Mutating a helical minibinder against spermidine synthase

The target is a spermidine synthase from Micromonosporaceae, with the sequence: MAPSSNRRATSFTRVASGTASLEPDRRRERGWTLLVDGVPQSYVDLADPTYLAFEYVRRLATVLRLAAPAAVPLTVLHLGGGALTLPRWVAATRPGSAQTVVERDGLLLALVSRALPWAAPVEVVVGDAREFVAAGPAEGYDVIVVDVFDGAAMPASVAGVGFAAAAARLLRPAGVLAMNLTDVPPLASSRIQAATLRAALGDVALIAPPGMLRGRRAGNAVLAAARTPGVLDIERLARSVARDAEPARVWHGAELTGFLAGAMARLDGPR

The 69-residue binder starts as: DFFDKIDKKLDEALKTPRDQIFHQRRRISREATAEIQRLYQQGNFEEADRALERWAKLMKKFFKKLREQ

A model of the two together, with the target as the first chain:
């Protein structure tokens, strides 16, 4: 039975990560926000998969957009699924892309599959991101997206240098990794993860709103990383995120090194 | 049953050379995902939920066996 009779009503569903709910968007007839424990996690417009409501999703999308010429299909690994917002966007903008979504929360996937159906040809694996990456093929992916949380924080299993090195092994030479973080001033998590990705991949850029970089607000930061110098087109990245409706800045090279302030790469945690 | 066949295919994939295991797993995962999505699209939610749970268990079993090689 389609959920259309209940589209306007908020309901609560227990999932592994908390209590999930779907809120209809008053501005877009088929727009929905997925919340977990009352916190917005994802947004989907079922009528337009290219509409990306959240700032950090647009920044992730910018990293992917610059990863290859327009419309060229990509092989993409999504670690963490949410409402499959980014996979739907990739399928719409890059037809023929081979996409894998790894999501540990099977109950969340069930909710999304019932309430927010998708047509995109995406393979879904219910499982642990660290285990999946450890078993993956060398140079198997053009893009790896890391958007994995345990509550408000990245789980220890994906936050260490061993995971970052395993993910790096899966990237093609021209491939890129994009990581979403939540952070608060003075941005300790961002420093540690930037240092961790730099140790494993070599080239890293931090993308965040100016207010967050100045220590004025919490929010999402996005890290872009590559195995090969020059793969990240920093000038184009900076121009693109600066033109967004919610502008961001890019720290790279010497500016990023100064930001790290000697932070050390994080060692692997328990699963 | 469909997922019994999936289980057997995963076991056969583990017997292939290391470079091939990922390719076989990806093919099998696409097949499993398509069946699960078919059940959800039909509104067969209880069966779809059981299929997704079964798939999760099969993937956990697969990765455990792969680590043990």

The site on the target combines an exposed strand, Glu123 to Val126, with a helix carrying Leu109, Ala110, Ser113 and Arg114, and another carrying Glu131, Phe132 and Ala135. Loops at Trp118 to Val122 and Gly136 to Pro137 border it. The binder presents its second helix, from which Phe22 through Tyr40 make contact, and its third, which contributes Phe45 through Arg67.

All structures and outcomes here are computed, and none has been checked by experiment. Each round mutates the best design so far, the parent sequence, and is judged against it.

Round 1 makes Arg30Ile and Phe63Ala in the binder, a large predicted regression from the parent sequence. Ile30 packs on the target's Glu123, which the arginine only grazed, but Ala63 gives up the ring's contacts with Phe132 and Ala135. Binder Gln41 gains contacts with the target's Ser113 backbone and Pro117, while binder Asp49 and Arg67 lose their salt bridges to Arg114 and Glu131. Losing the ring is a plausible cause, though the pair cannot be separated.

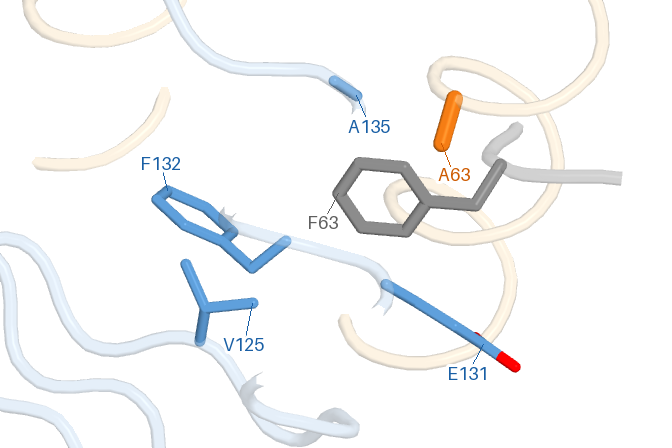
Phe63Ala near Glu131, Phe132 and Ala135, with the old side chain gray, the new one orange and target residues blue. Each close-up shows one of several predicted models, with close polar atoms joined by dashes; the text follows the consensus of the predictions, so the two can differ.

In round 2, with Arg25Leu and Ser29Arg, the binder is expected to bind much less tightly. In the parent, Arg25 forms a salt bridge with the target's Glu123 and lies against Phe132, while Ser29 hydrogen-bonds to the same glutamate. The variant has no reliable placement, so I can only suggest that arginine is too long for the serine's close approach.

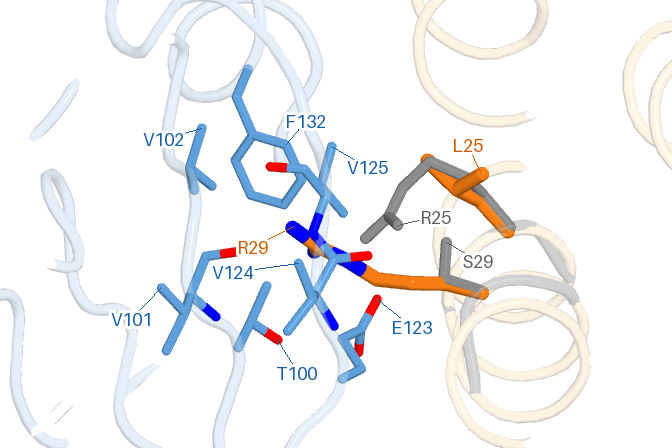
Ser29Arg and Arg25Leu overlaid on the earlier pose, near target Glu123, Val125 and Phe132.

Round 3 tries Arg25Trp and Tyr40His, and the predicted outcome is a large loss. Binder Tyr40 had covered Ala110, Ser113 and Arg114 on the target helix. A smaller, more polar histidine may cover them poorly, and tryptophan may crowd the space by Phe132, but the model finds no convincing complex in which to check.

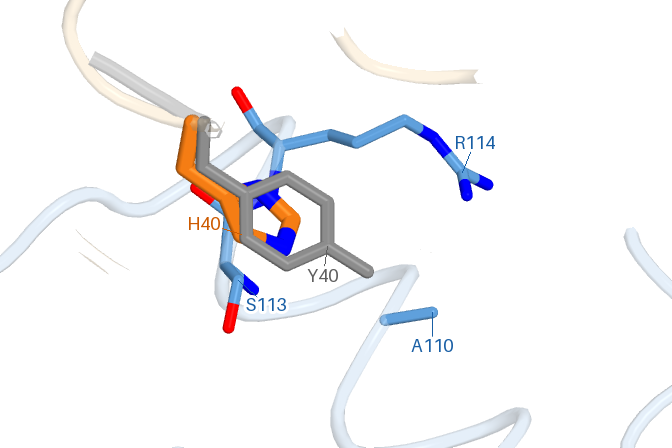
Tyr40His overlaid on the earlier pose, beside target Ala110, Ser113 and Arg114.

Given Tyr40Leu and Leu52Met in round 4, predicted binding drops sharply. Leu40 still reaches the target's Ser113 and Arg114 but misses Ala110, and Met52 keeps the leucine's partners, Leu109 and Ala110. Binder Gln37 comes off Trp118, while Arg30 settles on Glu123. These modest shifts do not fully explain so large a drop.

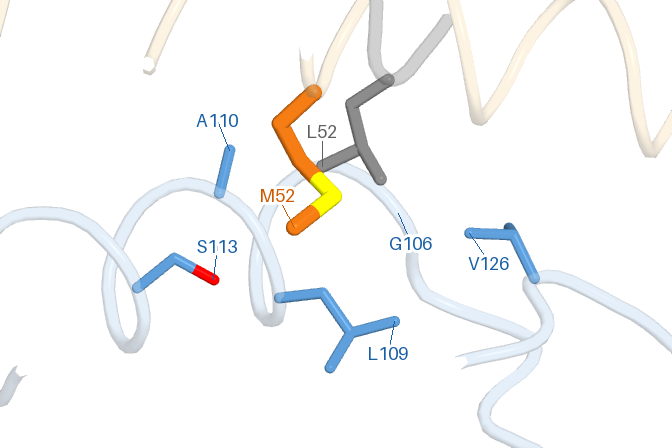
Leu52Met among target Leu109, Ala110, Ser113 and Val126.

The Thr33His and Trp55Val variant of round 5 probably binds far worse, by the prediction. Both original binder residues hydrogen-bond to the backbone of the target's Val124, and Thr33 also packs against it and Glu123. Valine cannot replace the indole's hydrogen bond, and histidine is much bulkier than threonine. Either could explain why the variant does not dock convincingly.

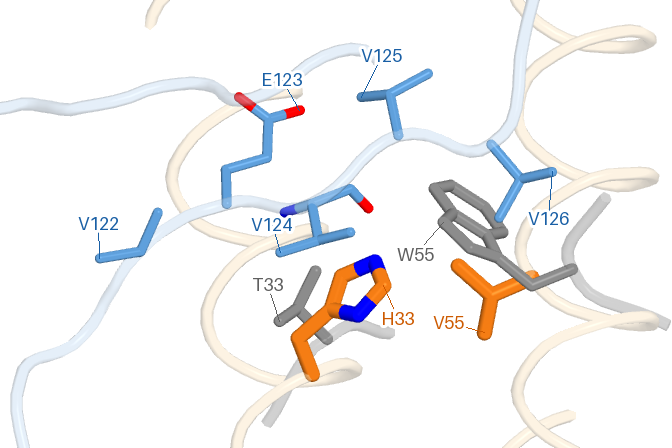
Thr33His and Trp55Val along target residues Val122 to Val126.

Adding Arg25Phe and Thr33Ser in round 6 should make predicted binding tighter. Ser33 keeps the hydrogen bond to the target's Val124 backbone and the packing on Glu123, so the threonine methyl appears dispensable. Phe25 gives up the salt bridge and only brushes Glu123, Val125 and Phe132. Meanwhile binder Phe22 gains contact with Phe132, and Arg30 with Glu123. The helix may simply seat better, but neither mutation can claim the credit alone.

Both are carried forward. In this new parent sequence, binder Arg26 forms a salt bridge with Glu123, and Gln37 hydrogen-bonds to the target backbone at Trp118, Ala119 and Ala120.

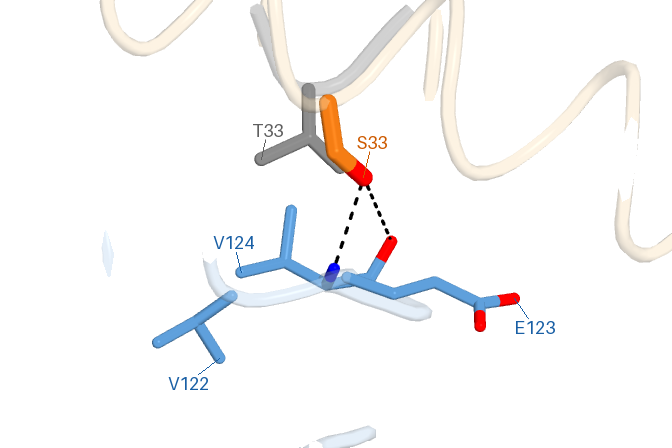
Thr33Ser beside target Val122, Glu123 and Val124.

Round 7 introduces Ser33Asn and Phe63His, a large computed step back from the parent. No dependable pose emerges. Asparagine can form hydrogen bonds, but may be too long to reproduce the serine's bond to the target's Val124. Histidine puts a more polar ring where Phe63 rested on Glu131 and Phe132.

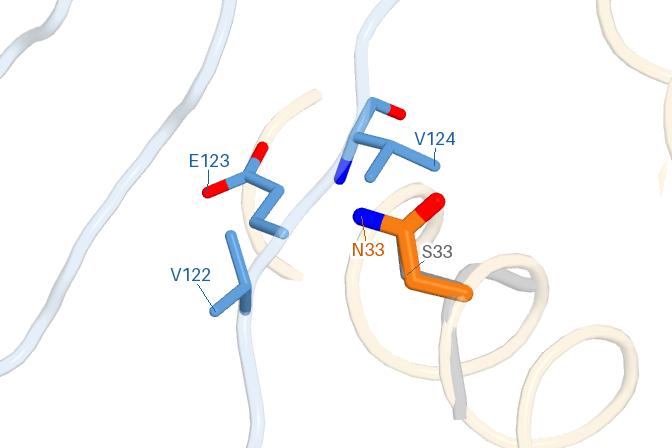
Ser33Asn overlaid on the earlier pose, with target Val122, Glu123 and Val124.

With Arg26Met and Trp55Phe in round 8, the binder is expected to bind far more weakly. Each mutation removes a polar link to the target strand: Arg26's salt bridge to Glu123 and Trp55's hydrogen bond to Val124. The model cannot place the variant with confidence. Phenylalanine, like valine before it, lacks the indole NH, which suggests that hydrophobic bulk is not enough at position 55.

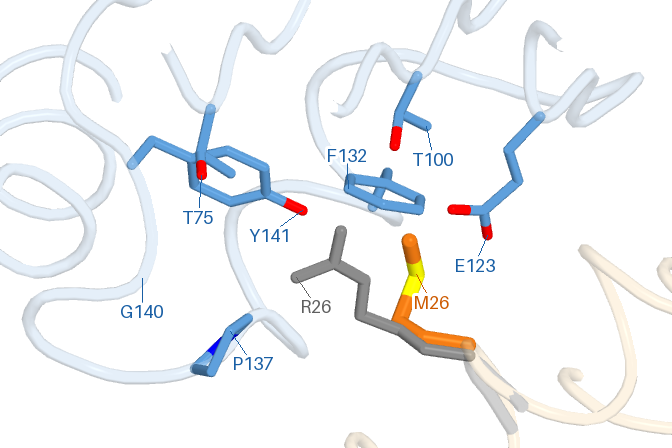
Arg26Met overlaid on the earlier pose, near target Thr100, Glu123 and Tyr141.

For Tyr40Trp and Ala56Thr in round 9, the predicted result is a heavy loss of engagement. Binder Tyr40 lay on the target's Ser113 and Arg114, and Ala56 directly against Val126. Both replacements are larger, so crowding is a reasonable guess, although the modelled complex is too uncertain to show it.

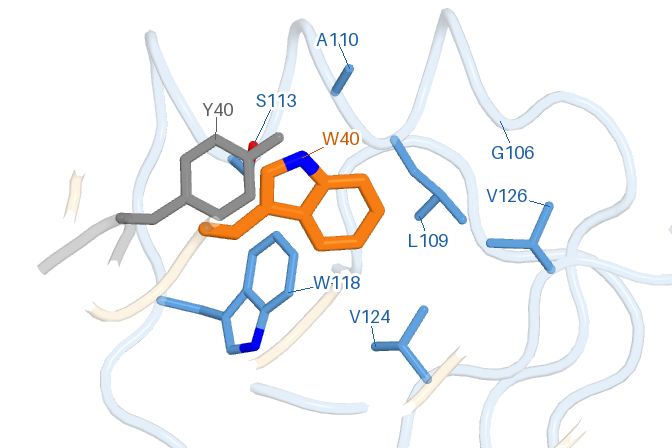
Tyr40Trp with target Leu109, Ala110, Ser113 and Trp118.

Given Phe45Tyr and Leu66Met in round 10, predicted binding stays about level. Tyr45 packs on the target's Arg114 as the phenylalanine did, and Met66, like the leucine, only skims Ala135. The contacts are essentially unchanged, and the parent sequence stays.

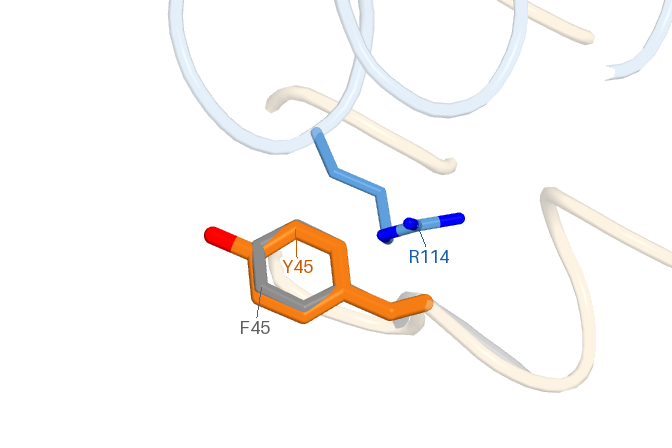
Phe45Tyr beside target Arg114.

Round 11's Leu52Ala and Phe63Tyr variant is predicted to bind far worse. Alanine probably cannot fill the space binder Leu52 occupies against the target's Leu109 and Ala110, and tyrosine adds a hydroxyl to a ring already packed on Glu131 and Phe132. Without a trustworthy pose, either remains suspect.

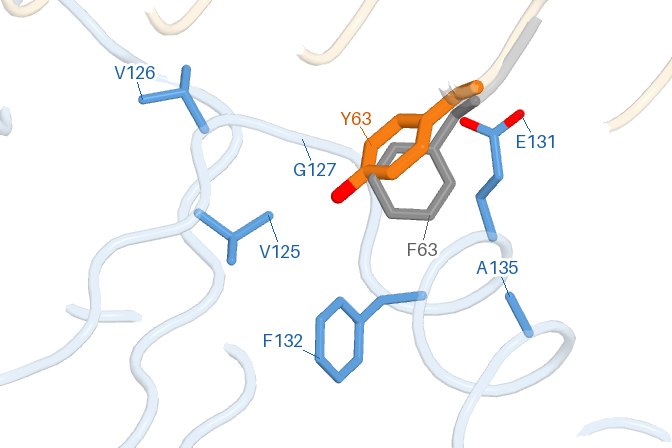
Phe63Tyr overlaid on the earlier pose, near target Val125, Glu131, Phe132 and Ala135.

Adding Gln37Arg and Ala56Gly in round 12 should make binding much weaker, according to the model. Arg37 rests on the target's Pro121 instead of making the glutamine's hydrogen bonds to the Trp118 to Ala120 backbone. Gly56 scarcely reaches Val126, and glycine also tends to destabilize a helix. Both mutations therefore give up something the parent had.

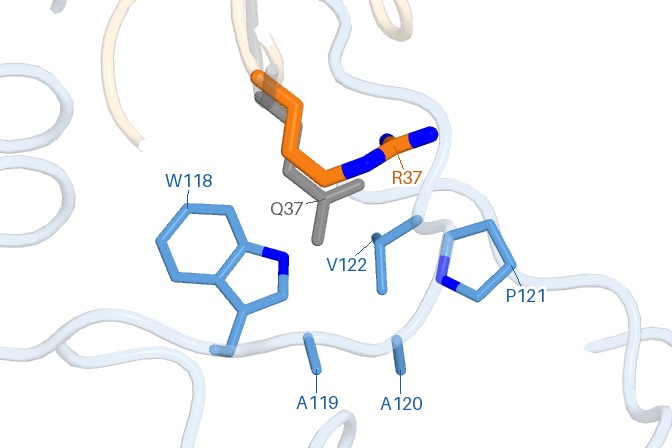
Gln37Arg beside the target loop from Trp118 to Val122.

Round 13 pairs Phe45Tyr with Ala56Val, and is a large predicted regression. The variant has no settled position on the target. Since Tyr45 was tolerated against Arg114 in round 10, suspicion falls on Val56, whose branched side chain probably does not fit where alanine meets the target's Val126.

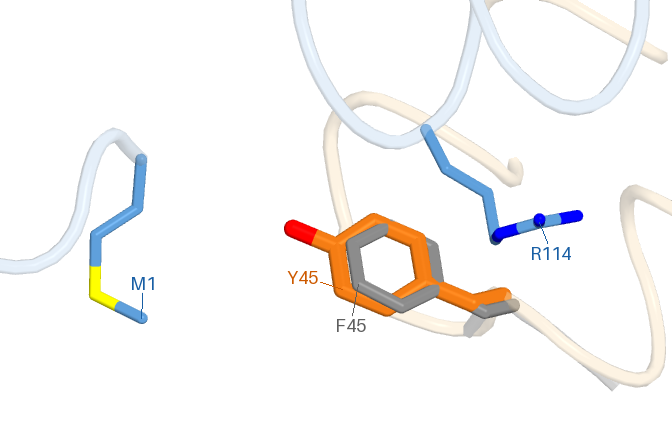
Phe45Tyr overlaid on the earlier pose, with target Met1 and Arg114.

With Phe45Asp and Leu66Arg in round 14, the binder is expected to bind less tightly. Asp45 still packs on the target's Arg114 but forms no salt bridge, and Arg66 remains marginal at Ala135. Binder Arg26 gains packing on Glu123 and hydrogen bonds to Thr100 and Tyr141, without rescuing the design. Together with round 10, this suggests that the flat face of a ring serves Arg114 better than an opposite charge here, though Arg66 may share the blame.

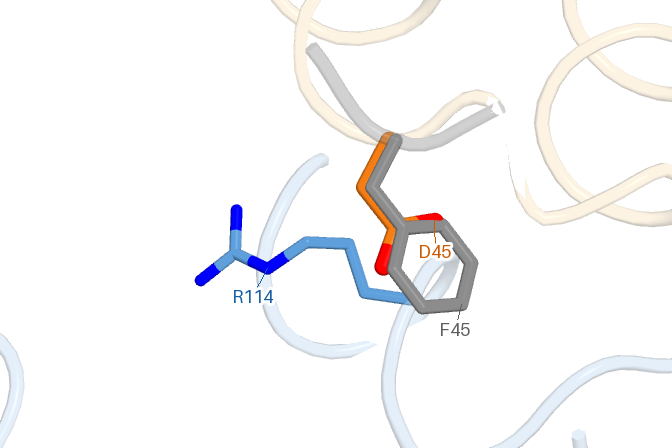
Phe45Asp beside target Arg114.

Round 15 combines Arg30Ser and Ala56Thr, and the computed outcome is a large loss. The pose is unreliable. Serine is probably too short to keep Arg30's packing on the target's Glu123, but Thr56 also appeared in round 9 with the same result, again pointing to limited room against Val126.

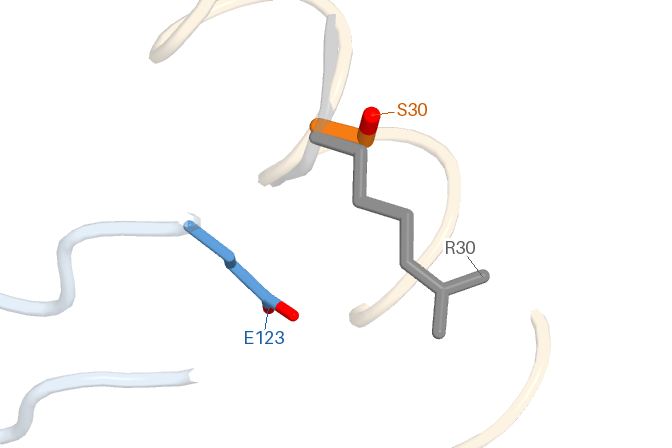
Arg30Ser overlaid on the earlier pose, next to target Glu123.

Given Ala51Thr and Met59Val in round 16, predicted binding rises. Binder position 51 makes no lasting contact with the target before or after, and Val59 packs on Val125 as the methionine did. A compact, less flexible side chain may suit that surface, but the contacts do not explain the gain, and an indirect effect of Thr51 is possible. Both mutations are kept.

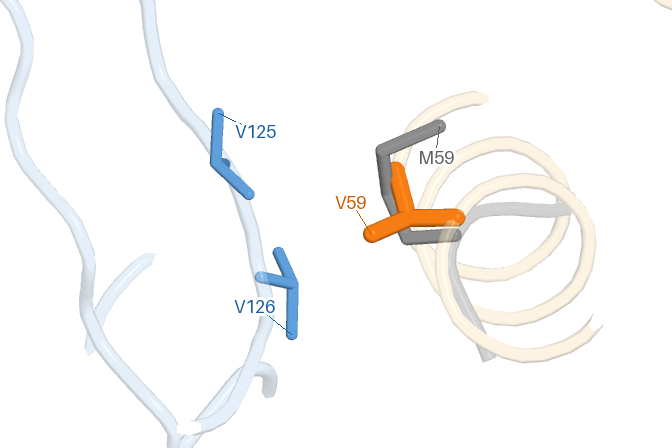
Met59Val against target Val125 and Val126.

That variant is the best of the run. It carries Arg25Phe, Thr33Ser, Ala51Thr and Met59Val, has a confidently modelled interface, and is predicted to bind far better than the starting design.

Its sequence is: DFFDKIDKKLDEALKTPRDQIFHQFRRISREASAEIQRLYQQGNFEEADRTLERWAKLVKKFFKKLREQ

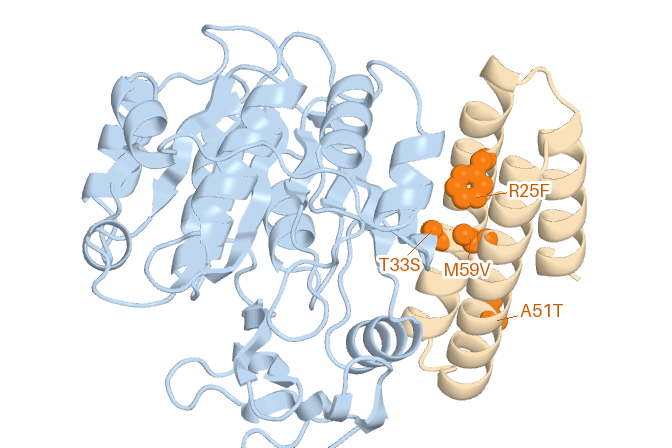
The final complex, with the target pale blue, the binder pale orange and side chains that differ from the start as orange spheres.

The predictions favor a binder that meets the target strand with well-placed hydrogen bonds: small hydroxyls at binder positions 29 and 33 for Glu123 and the Val124 backbone, and Trp55 for that same backbone. Arg30 lies against Glu123, and Gln37 holds the neighboring loop. Over the strand's valines they favor compact side chains, Val59 on Val125 and Ala56 on Val126, with Leu52 spanning Val126, Leu109 and Ala110.

On either side they favor aromatic rings. Binder Phe22 and Phe63 cover the target's Phe132 and Ala135, Phe25 rests on Val125, and Tyr40 and a phenylalanine or tyrosine at 45 lie against Arg114. Salt bridges from Asp49 to Arg114 and from Arg67 to Glu131 complete the interface.

The predictions argue against larger residues at binder positions 29 and 33, branching or glycine at 56, losing the indole at 55, and replacing Gln37, Tyr40, Leu52 or Phe63. Because every mutation came with a partner, these are inferences, best supported at position 56, where glycine, threonine and valine all accompany large predicted losses.